# A nanobody on the strands of an HMA domain

The starting design is a 113-residue nanobody that sits against the β-strands and neighbouring loops of its target, an HMA domain-containing protein from Gammaproteobacteria. Every structure here, and every call on whether binding rises, falls or holds, is computed rather than measured.

Target sequence: MPNTCTDVMIHIVEELDDASINAIERELSSVDGVVSACVNEKARHLILVDYDPANIHASDLLHKVEHRGLHAQLVGL

Starting nanobody: DVQLVESGGGLVQPGGSLRLSCAASESISSYPLMAWYRQGPGEQRELVAVILLNGKQYYADSVKGRFTISRDNAKNMVYLLMSNLRPEDTAVYYCNRTGLPPWGQGTQVTVSS

Predicted starting complex, target first:
């Protein structure tokens, strides 16, 4: 399929409040190459990110989360 | 208040296989995802696999290609099929829907010669 995006899940170790979760969602959603970044409130330690792998690497997304002082891991397809 | 009960663990030799089961006390179709975590000796709990309602599966790099998460809606069960097991897979395995307490008792998997 031409122009296919992919997704990755970012697992965050720390328990975060709503403000921190919303800030991370906004930051990741604003990255060039990211289509969406969403946290389900019933699974708050997991962020599902849809992105264009031609524009950005999953490791770049992980680094942004880690720069907030958080411990995280990528969980992929 | 959901109850999640893990089973199927045991002692297995390297290269072996096990199938873990997670029985839920209520329908799992109301959860956006189900997950398996594990905690090895002296380690923090880590995410192993996730399965979404739409059937998409996600894996930690350390288990990709060896573990398979699946679900059976009719039986209200989630499974983790583990193959080609290694000593570093030794851990207590937990299923969970949020990544938060409460955690079940878990099921011990020990990979040793």
């Amino acid at each position: 399929m031409p122009n296919t995006c992919t997704d990755v899940m970012i697992h965050i170790v720390e328990e975060l409040d709503d403000a921190s979760i919303n800030a991370i969602e906004r930051e990741l959603s604003s990255v060039d190459g990211v289509v969406s970044a969403c946290v389900n409130e019933k699974a708050r330690h997991l962020i599902l990110v849809d992105y264009d792998p031609a524009n950005i690497h999953a490791s770049d997304l992980l680094h942004k989360v880690e720069h907030r002082g958080l411990h995280a891991q990528l969980v992929g397809l | 208040d959901v109850q999640l009960v893990e089973s199927g663990g045991g002692l297995v030799q390297p290269g072996g296989s096990l199938r873990l089961s997670c029985a839920a006390s209520e329908s799992i179709s109301s959860y956006p995802l189900m997950a398996w975590y594990r905690q090895g000796p002296g380690e923090q709990r880590e995410l192993v696999a996730v399965i979404l309602l739409n059937g998409k599966q996600y894996y930690a790099d350390s288990v990709k290609g060896r573990f398979t998460i699946s679900r059976d809606n009719a039986k209200n069960m989630v499974y983790l099929l583990m193959s080609n097991l290694r000593p570093e897979d030794t851990a207590v395995y937990y299923c969970n829907r949020t990544g938060l307490p409460p955690w079940g008792q878990g099921t011990q998997v020990t990979v040793s010669s």

Residues are numbered sequentially along each chain, without an antibody numbering scheme. The binder's CDR2 makes much of the contact. Its Val50 rests on target Met9, Lys56 forms a salt bridge with target Asp7, Tyr58 spreads over a largely nonpolar patch, and Tyr59 pairs backbones with target Gly76.

In CDR1, Pro32 meets target Asn40 and Lys42, and Leu33 meets target Ala43 and Leu46. Leu100 of CDR3 lies against target Glu15 and His45. The framework joins in too, with Tyr37 and Leu47 on target His11 and Lys64 on target Leu77.

Each candidate is made from the best design so far, the parent sequence, and compared with it.

## CDR2 on the strands, CDR3 beside the loops

The first candidate is Y59F. Binder Tyr59 holds target Gly76 through a backbone-to-backbone hydrogen bond. The predicted verdict on Y59F is essentially unchanged binding, so the parent sequence stays. Phe59 makes the same bond, which suggests that the tyrosine hydroxyl contributes little here.

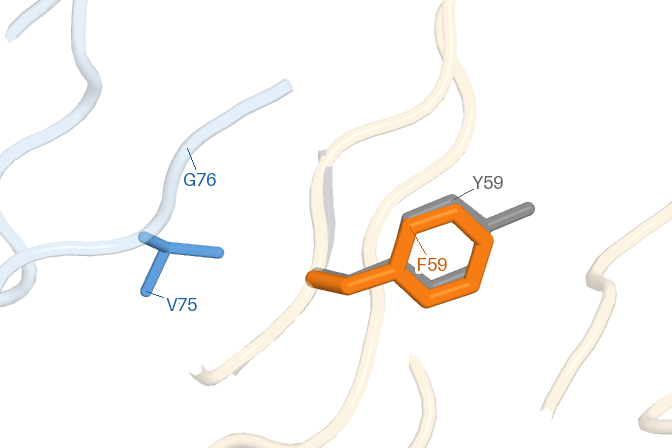
Y59F beside target Val75 and Gly76, with the old side chain in gray, the new one in orange and target residues in blue. The close-ups each come from a single predicted structure, whose polar contacts are dashed; the text follows the consensus of the predictions, so the two can differ.

G99R puts a long, positive side chain in CDR3, where Gly99 only grazes target His45. The computed consequence is weakened binding, and Gly99 stays. The candidate has no reliable pose from which to read contacts. Arginine may be too bulky here, or its charge unwelcome.

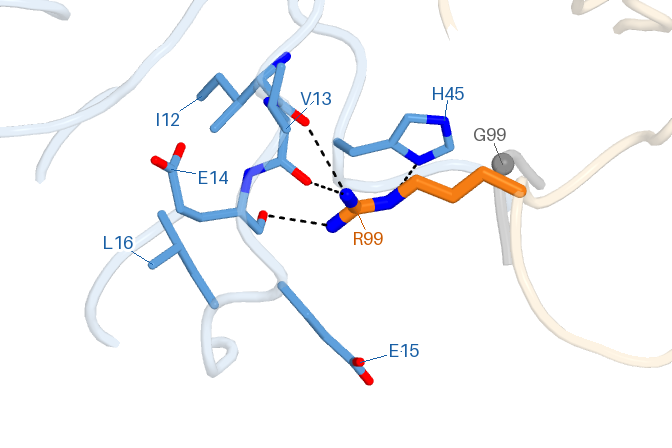
G99R near target Val13, Glu14, Glu15 and His45.

Y58L replaces binder Tyr58, which hydrogen-bonds to target Asp7 and lies against Asp7, Met9, Leu48, Val75, Gly76 and Leu77. For this binder, Y58L is predicted to be about neutral, and it is not carried forward.

Leu58 gives up target Asp7 and Leu48 but covers the rest. Elsewhere, binder Arg45 gains a backbone hydrogen bond to target Gln73 and binder Val50 reaches target Val75, while binder Leu47 leaves target His11. Nonpolar coverage may matter more at position 58 than the hydrogen bond does.

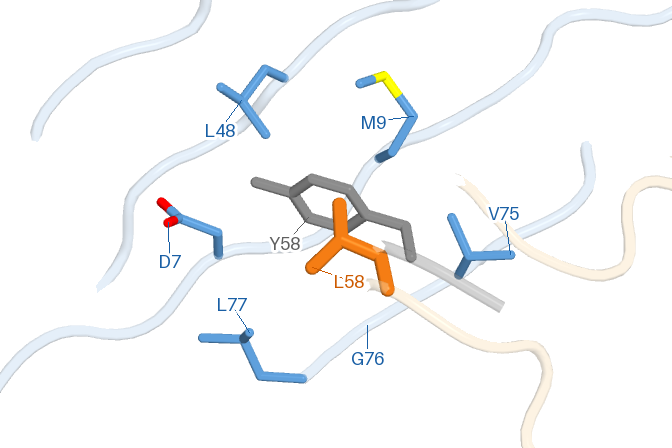
Y58L among target Asp7, Met9, Leu48, Val75, Gly76 and Leu77.

V50E brings an acid to the spot where binder Val50 rests on target Met9. The modelled verdict is greatly reduced binding, and the substitution is dropped. No dependable pose emerges. A likely reason is the cost of stripping water from a carboxylate and placing it against a nonpolar surface.

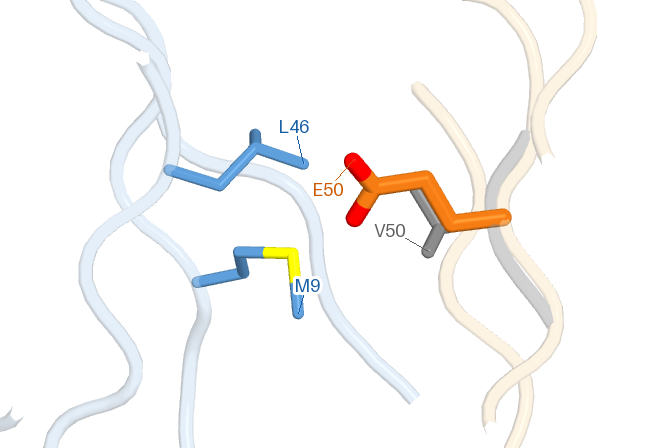
V50E laid onto the parent's pose, with target Met9 and Leu46.

L33V/G99N changes two binder loops at once. Leu33 touches target Ala43 and Leu46, while Gly99 is only just within reach of target His45. The predicted consequence is greatly strengthened binding, and this candidate becomes the parent sequence.

Val33 keeps both of leucine's partners. Asn99 lies against target His45 and hydrogen-bonds to it and to the backbone of target Val13. Binder Leu52 now meets target Met9 and binder Thr98 meets target Leu46, while binder Leu100 lets go of target Glu15 and His45. Asparagine's compact amide can both donate and accept hydrogen bonds, making it a plausible contributor, but neither substitution is tested alone, so the credit belongs to the pair.

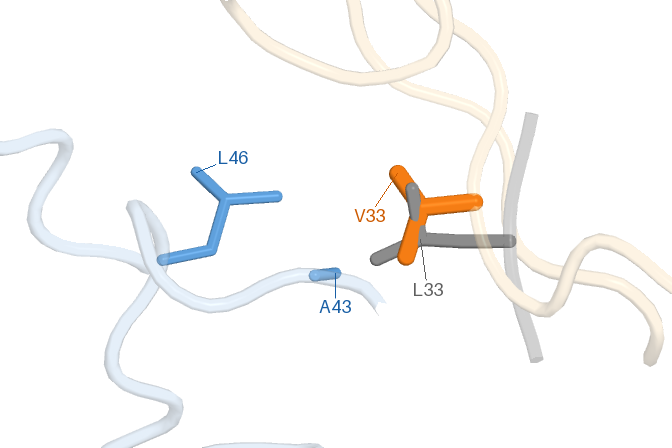
L33V beside target Ala43 and Leu46.

## Around target Met9 and Asp7

V50Y/K56R enlarges two binder residues. Val50 now touches target Met9 and Leu46, and Lys56 pairs with target Asp7 while leaning on Leu77. For this binder, the combination is expected to hinder binding severely, and it is set aside. The complex cannot be placed with confidence. Crowding by a tyrosine ring in valine's space is a reasonable guess, though this candidate cannot separate the two substitutions.

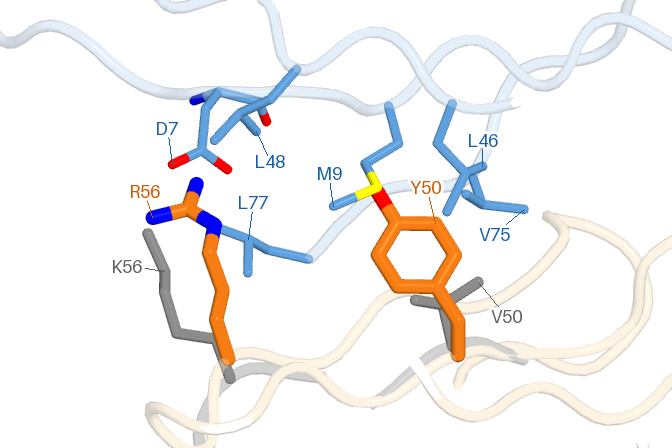
V50Y/K56R laid onto the parent's pose, with target Asp7, Met9, Leu46, Leu48, Val75 and Leu77.

L52Y introduces a ring where binder Leu52 contacts target Met9. The computed verdict is sharply reduced binding, so the parent sequence stands. Without a trustworthy pose the cause is uncertain, but there may be too little room for so large a side chain.

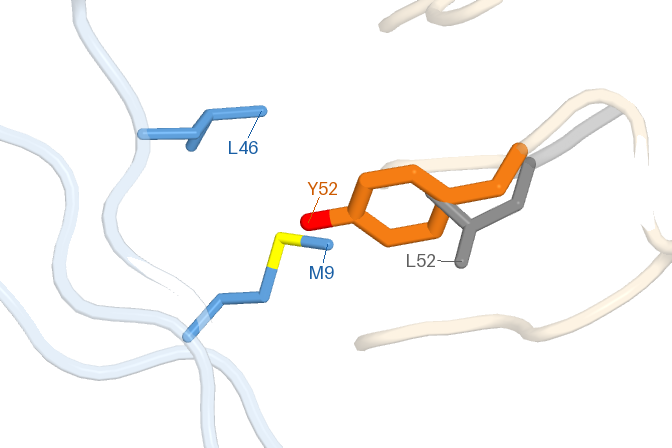
L52Y laid onto the parent's pose, with target Met9 and Leu46.

L52Y/Y58W repeats that change beside target Met9 and also enlarges binder Tyr58, which spans the patch from target Asp7 to Leu77. The predicted consequence is much weaker binding, and neither substitution is kept. Again the pose is unresolved. Since L52Y alone is enough for a large loss, this says little about tryptophan.

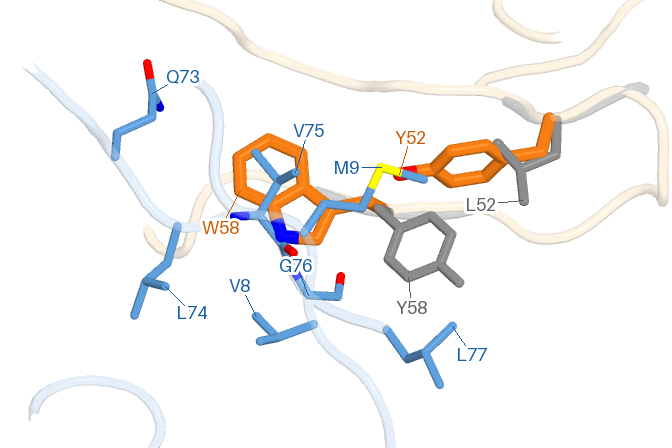
L52Y/Y58W laid onto the parent's pose, with target Val8, Met9 and Gln73 through Leu77.

## The target's histidines and nearby loop

P32E/N99D adds two acids to the binder. Pro32 sits against target Asn40 and Lys42, and Asn99 hydrogen-bonds to target His45 and the Val13 backbone. For this binder, the pair is predicted to hinder binding and is discarded.

Glu32 only brushes target Asn40 and forms no salt bridge with Lys42, a reminder that nearby opposite charges need not pair. Asp99 stays against target His45 but hydrogen-bonds to His11 instead, and binder Tyr37 loses its own hydrogen bond to that residue. The lost proline packing, the rearranged bonds or both could be responsible.

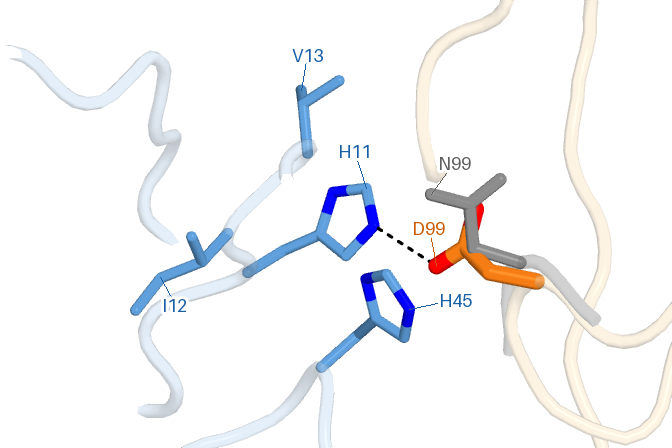
N99D with target His11, Ile12, Val13 and His45.

## Along CDR2

Y58K puts a flexible, positive side chain in place of binder Tyr58, which bonds to target Asp7 and covers the nonpolar residues beside it. The modelled verdict is greatly reduced binding, and tyrosine stays. No convincing pose is found. Any attraction to target Asp7 probably fails to repay the cost of bringing a charge onto that patch.

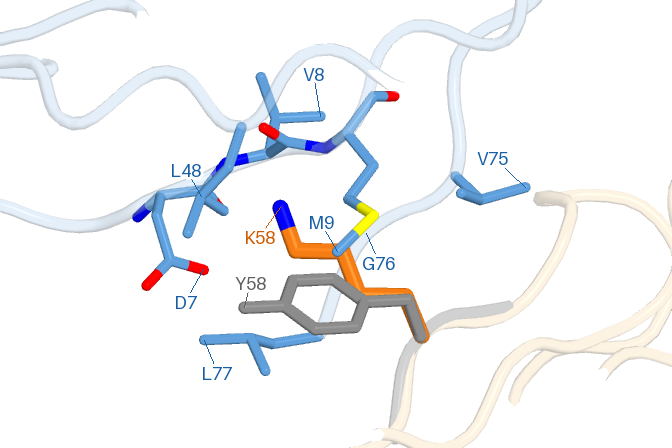
Y58K laid onto the parent's pose, with target Asp7, Met9, Leu48, Val75 and Leu77.

L52A trims binder Leu52, which touches target Met9, to a methyl side chain. The computed consequence is strengthened binding, and L52A joins the parent sequence. Ala52 has no lasting contact with the target, and binder Val33 loses touch with target Ala43, so the contacts do not explain the gain. Taken with L52Y, it suggests that bulk here may keep the surrounding surfaces from settling together.

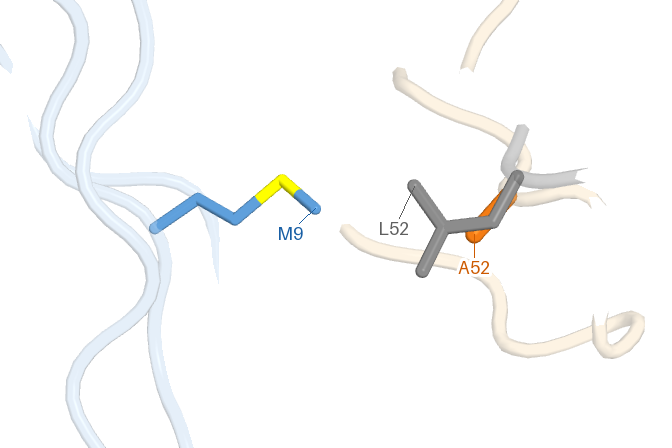
L52A beside target Met9.

A52T tries a small, branched, polar residue in place of binder Ala52, which has no regular partner on the target. For this binder, A52T is modelled as roughly neutral, and alanine remains. Thr52 just grazes target Met9. The position seems to tolerate a little extra volume without profiting from it.

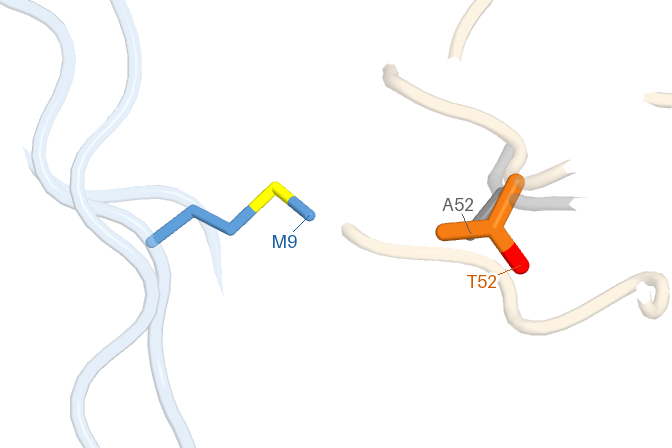
A52T beside target Met9.

Y59N removes the ring from binder Tyr59, whose backbone bonds to target Gly76. The predicted verdict is reduced binding, and the substitution is left behind. Asn59 makes the same backbone bond, so the contacts offer no explanation. Because phenylalanine is tolerated, the ring may help support the nanobody's own local structure.

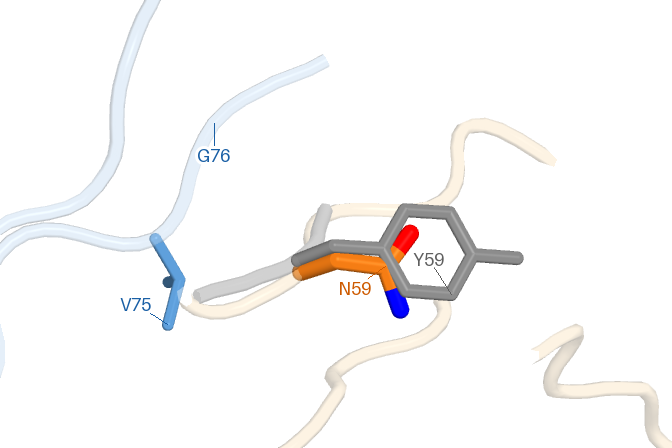
Y59N beside target Val75 and Gly76.

Y58R returns to binder Tyr58, which in this parent bonds to target Asp7 and touches Val8 along with the rest of its patch. The expected consequence is much weaker binding, and the parent sequence is unchanged.

Arg58 does form a salt bridge with target Asp7 and keeps Met9, Val75 and Gly76, but it loses Val8, Leu48 and Leu77. Binder Val50 also comes off target Met9. Binder Val33 regains target Ala43, and binder Asn99 adds a backbone hydrogen bond to target His45. With leucine tolerated earlier and both positive residues costly, the likely lesson is that a salt bridge cannot replace nonpolar packing here.

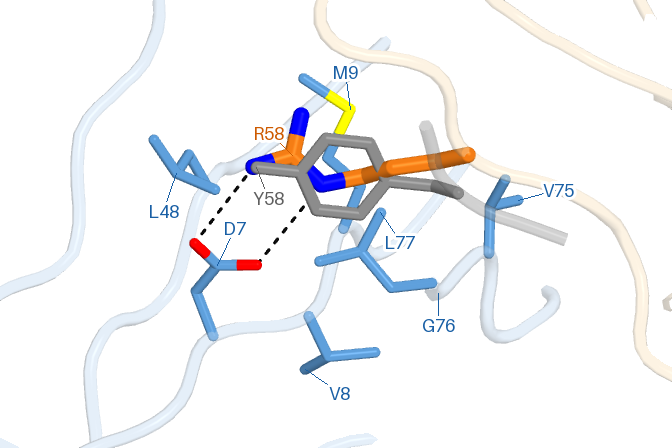
Y58R among target Asp7, Val8, Met9, Leu48, Val75, Gly76 and Leu77.

## CDR1 and the edges of the interface

V33F places an aromatic ring at binder Val33, which now touches only target Leu46. For this binder, V33F is predicted to make little difference, so valine stays. Phe33 reaches target Met9 and Ala43 as well as Leu46, while binder Tyr58 loses target Val8. There appears to be room for a ring, though wider contact alone brings no clear benefit.

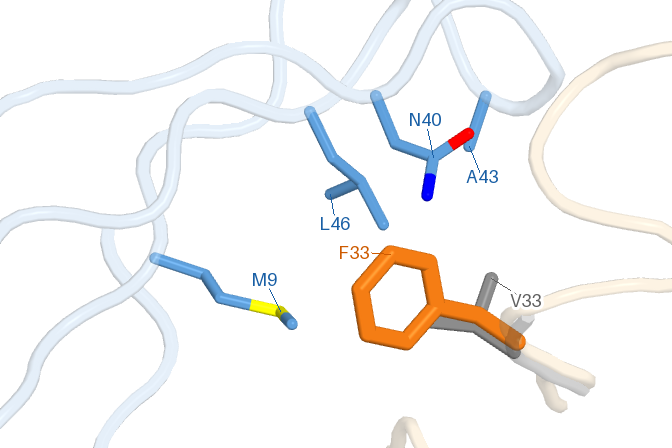
V33F with target Met9, Asn40, Ala43 and Leu46.

V33Y starts from the same binder Val33, resting on target Leu46. The computed verdict is improved binding, and this candidate becomes the parent sequence.

Tyr33 touches target Met9, Ala43 and Leu46, just as phenylalanine does. Binder Tyr58 again loses target Val8, and binder Lys56 comes off target Leu77. The comparison with V33F points to the hydroxyl, yet no hydrogen bond from it to the target appears. A polar tip may suit a partly exposed site, but the contacts leave that open.

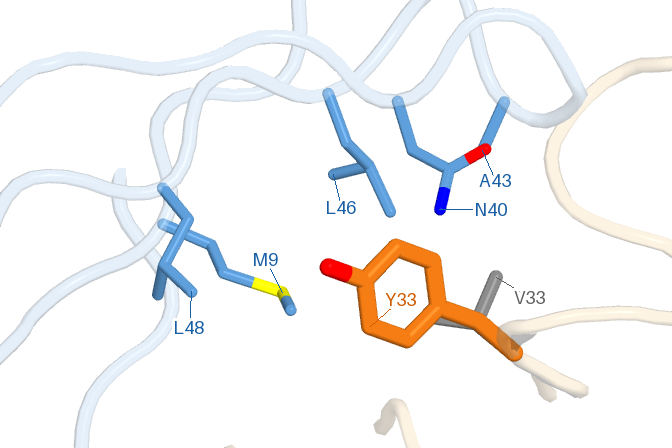
V33Y with target Met9, Asn40, Ala43, Leu46 and Leu48.

S30A/K56R alters binder Ser30, which skims target Lys42, and binder Lys56, the salt-bridge partner of target Asp7. The predicted consequence is preserved binding, and the parent sequence is retained. Ala30 stays as marginal as serine, while Arg56 keeps the salt bridge and adds contact with target Leu77. Either positive residue seems to serve, which hints that tyrosine is the trouble in V50Y/K56R.

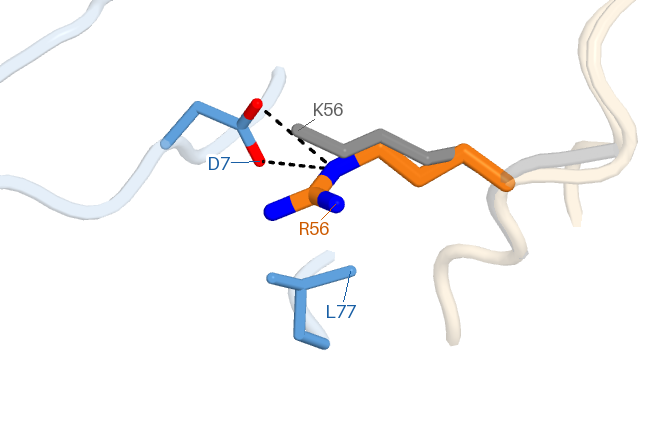
K56R with target Asp7 and Leu77.

P32D/N99D puts aspartate at binder Pro32, which lies against target Asn40 and Lys42, and at binder Asn99, which now touches and hydrogen-bonds to target His45. For this binder, the pair is predicted to hinder binding greatly, and it is not kept.

Asp32 hydrogen-bonds to target Asn40 but lacks proline's packing. Asp99 still touches target His45 and again bonds to His11. Binder Tyr37 loses both its bond to His11 and its packing there, and binder Val50 leaves target Leu46. Both acidic pairs suggest that Asp99 competes with Tyr37, although both also remove Pro32, so the blame cannot be divided.

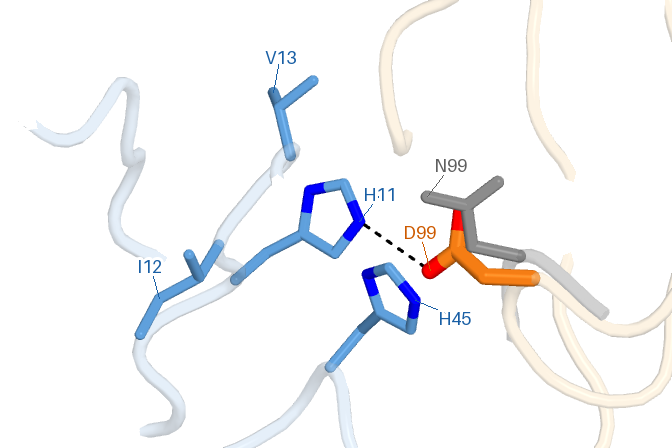
N99D beside target His11, Ile12, Val13 and His45.

## The whole interface

The best design overall is the V33Y candidate, which differs from the start by L33Y/L52A/G99N. It is predicted to bind far better than the starting nanobody, and its interface is modelled with confidence.

Final nanobody: DVQLVESGGGLVQPGGSLRLSCAASESISSYPYMAWYRQGPGEQRELVAVIALNGKQYYADSVKGRFTISRDNAKNMVYLLMSNLRPEDTAVYYCNRTNLPPWGQGTQVTVSS

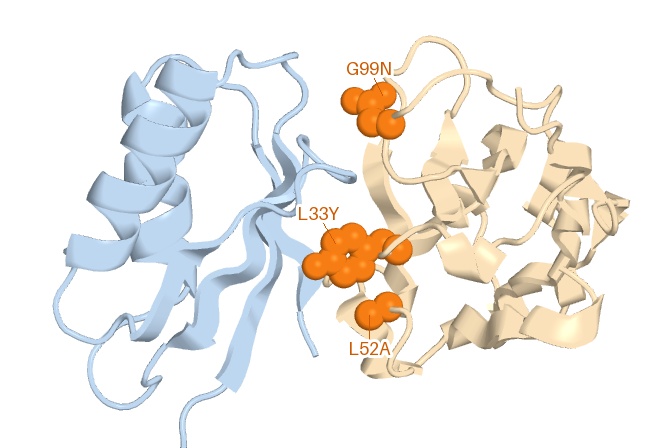
The final complex, with the target in pale blue, the binder in pale orange and the side chains that differ from the start as orange spheres.

The predictions favor a binder that covers the target's nonpolar surface, around Met9, Leu46, Leu48 and Val75, with uncharged side chains of fitting size. On the binder, that means tyrosine at 33, a compact valine at 50, and tyrosine at 58, where leucine also serves in the starting design. Position 52 does best when small, even at the price of a contact.

Around that core, they favor binder Asn99 bonded to target His45, binder Tyr37 bonded to target His11, and lysine or arginine at binder position 56 facing target Asp7. Binder position 59 meets target Gly76 through its backbone but still prefers an aromatic side chain. Binder Pro32, Leu47, Lys64 and Thr98 complete the modelled interface, though none is varied alone.

The changes to avoid in the binder, by these predictions, are an acid or probably a large ring at 50, a bulky ring at 52, a positive charge at 58, asparagine at 59, arginine at 99, and acids at 32 and 99 together.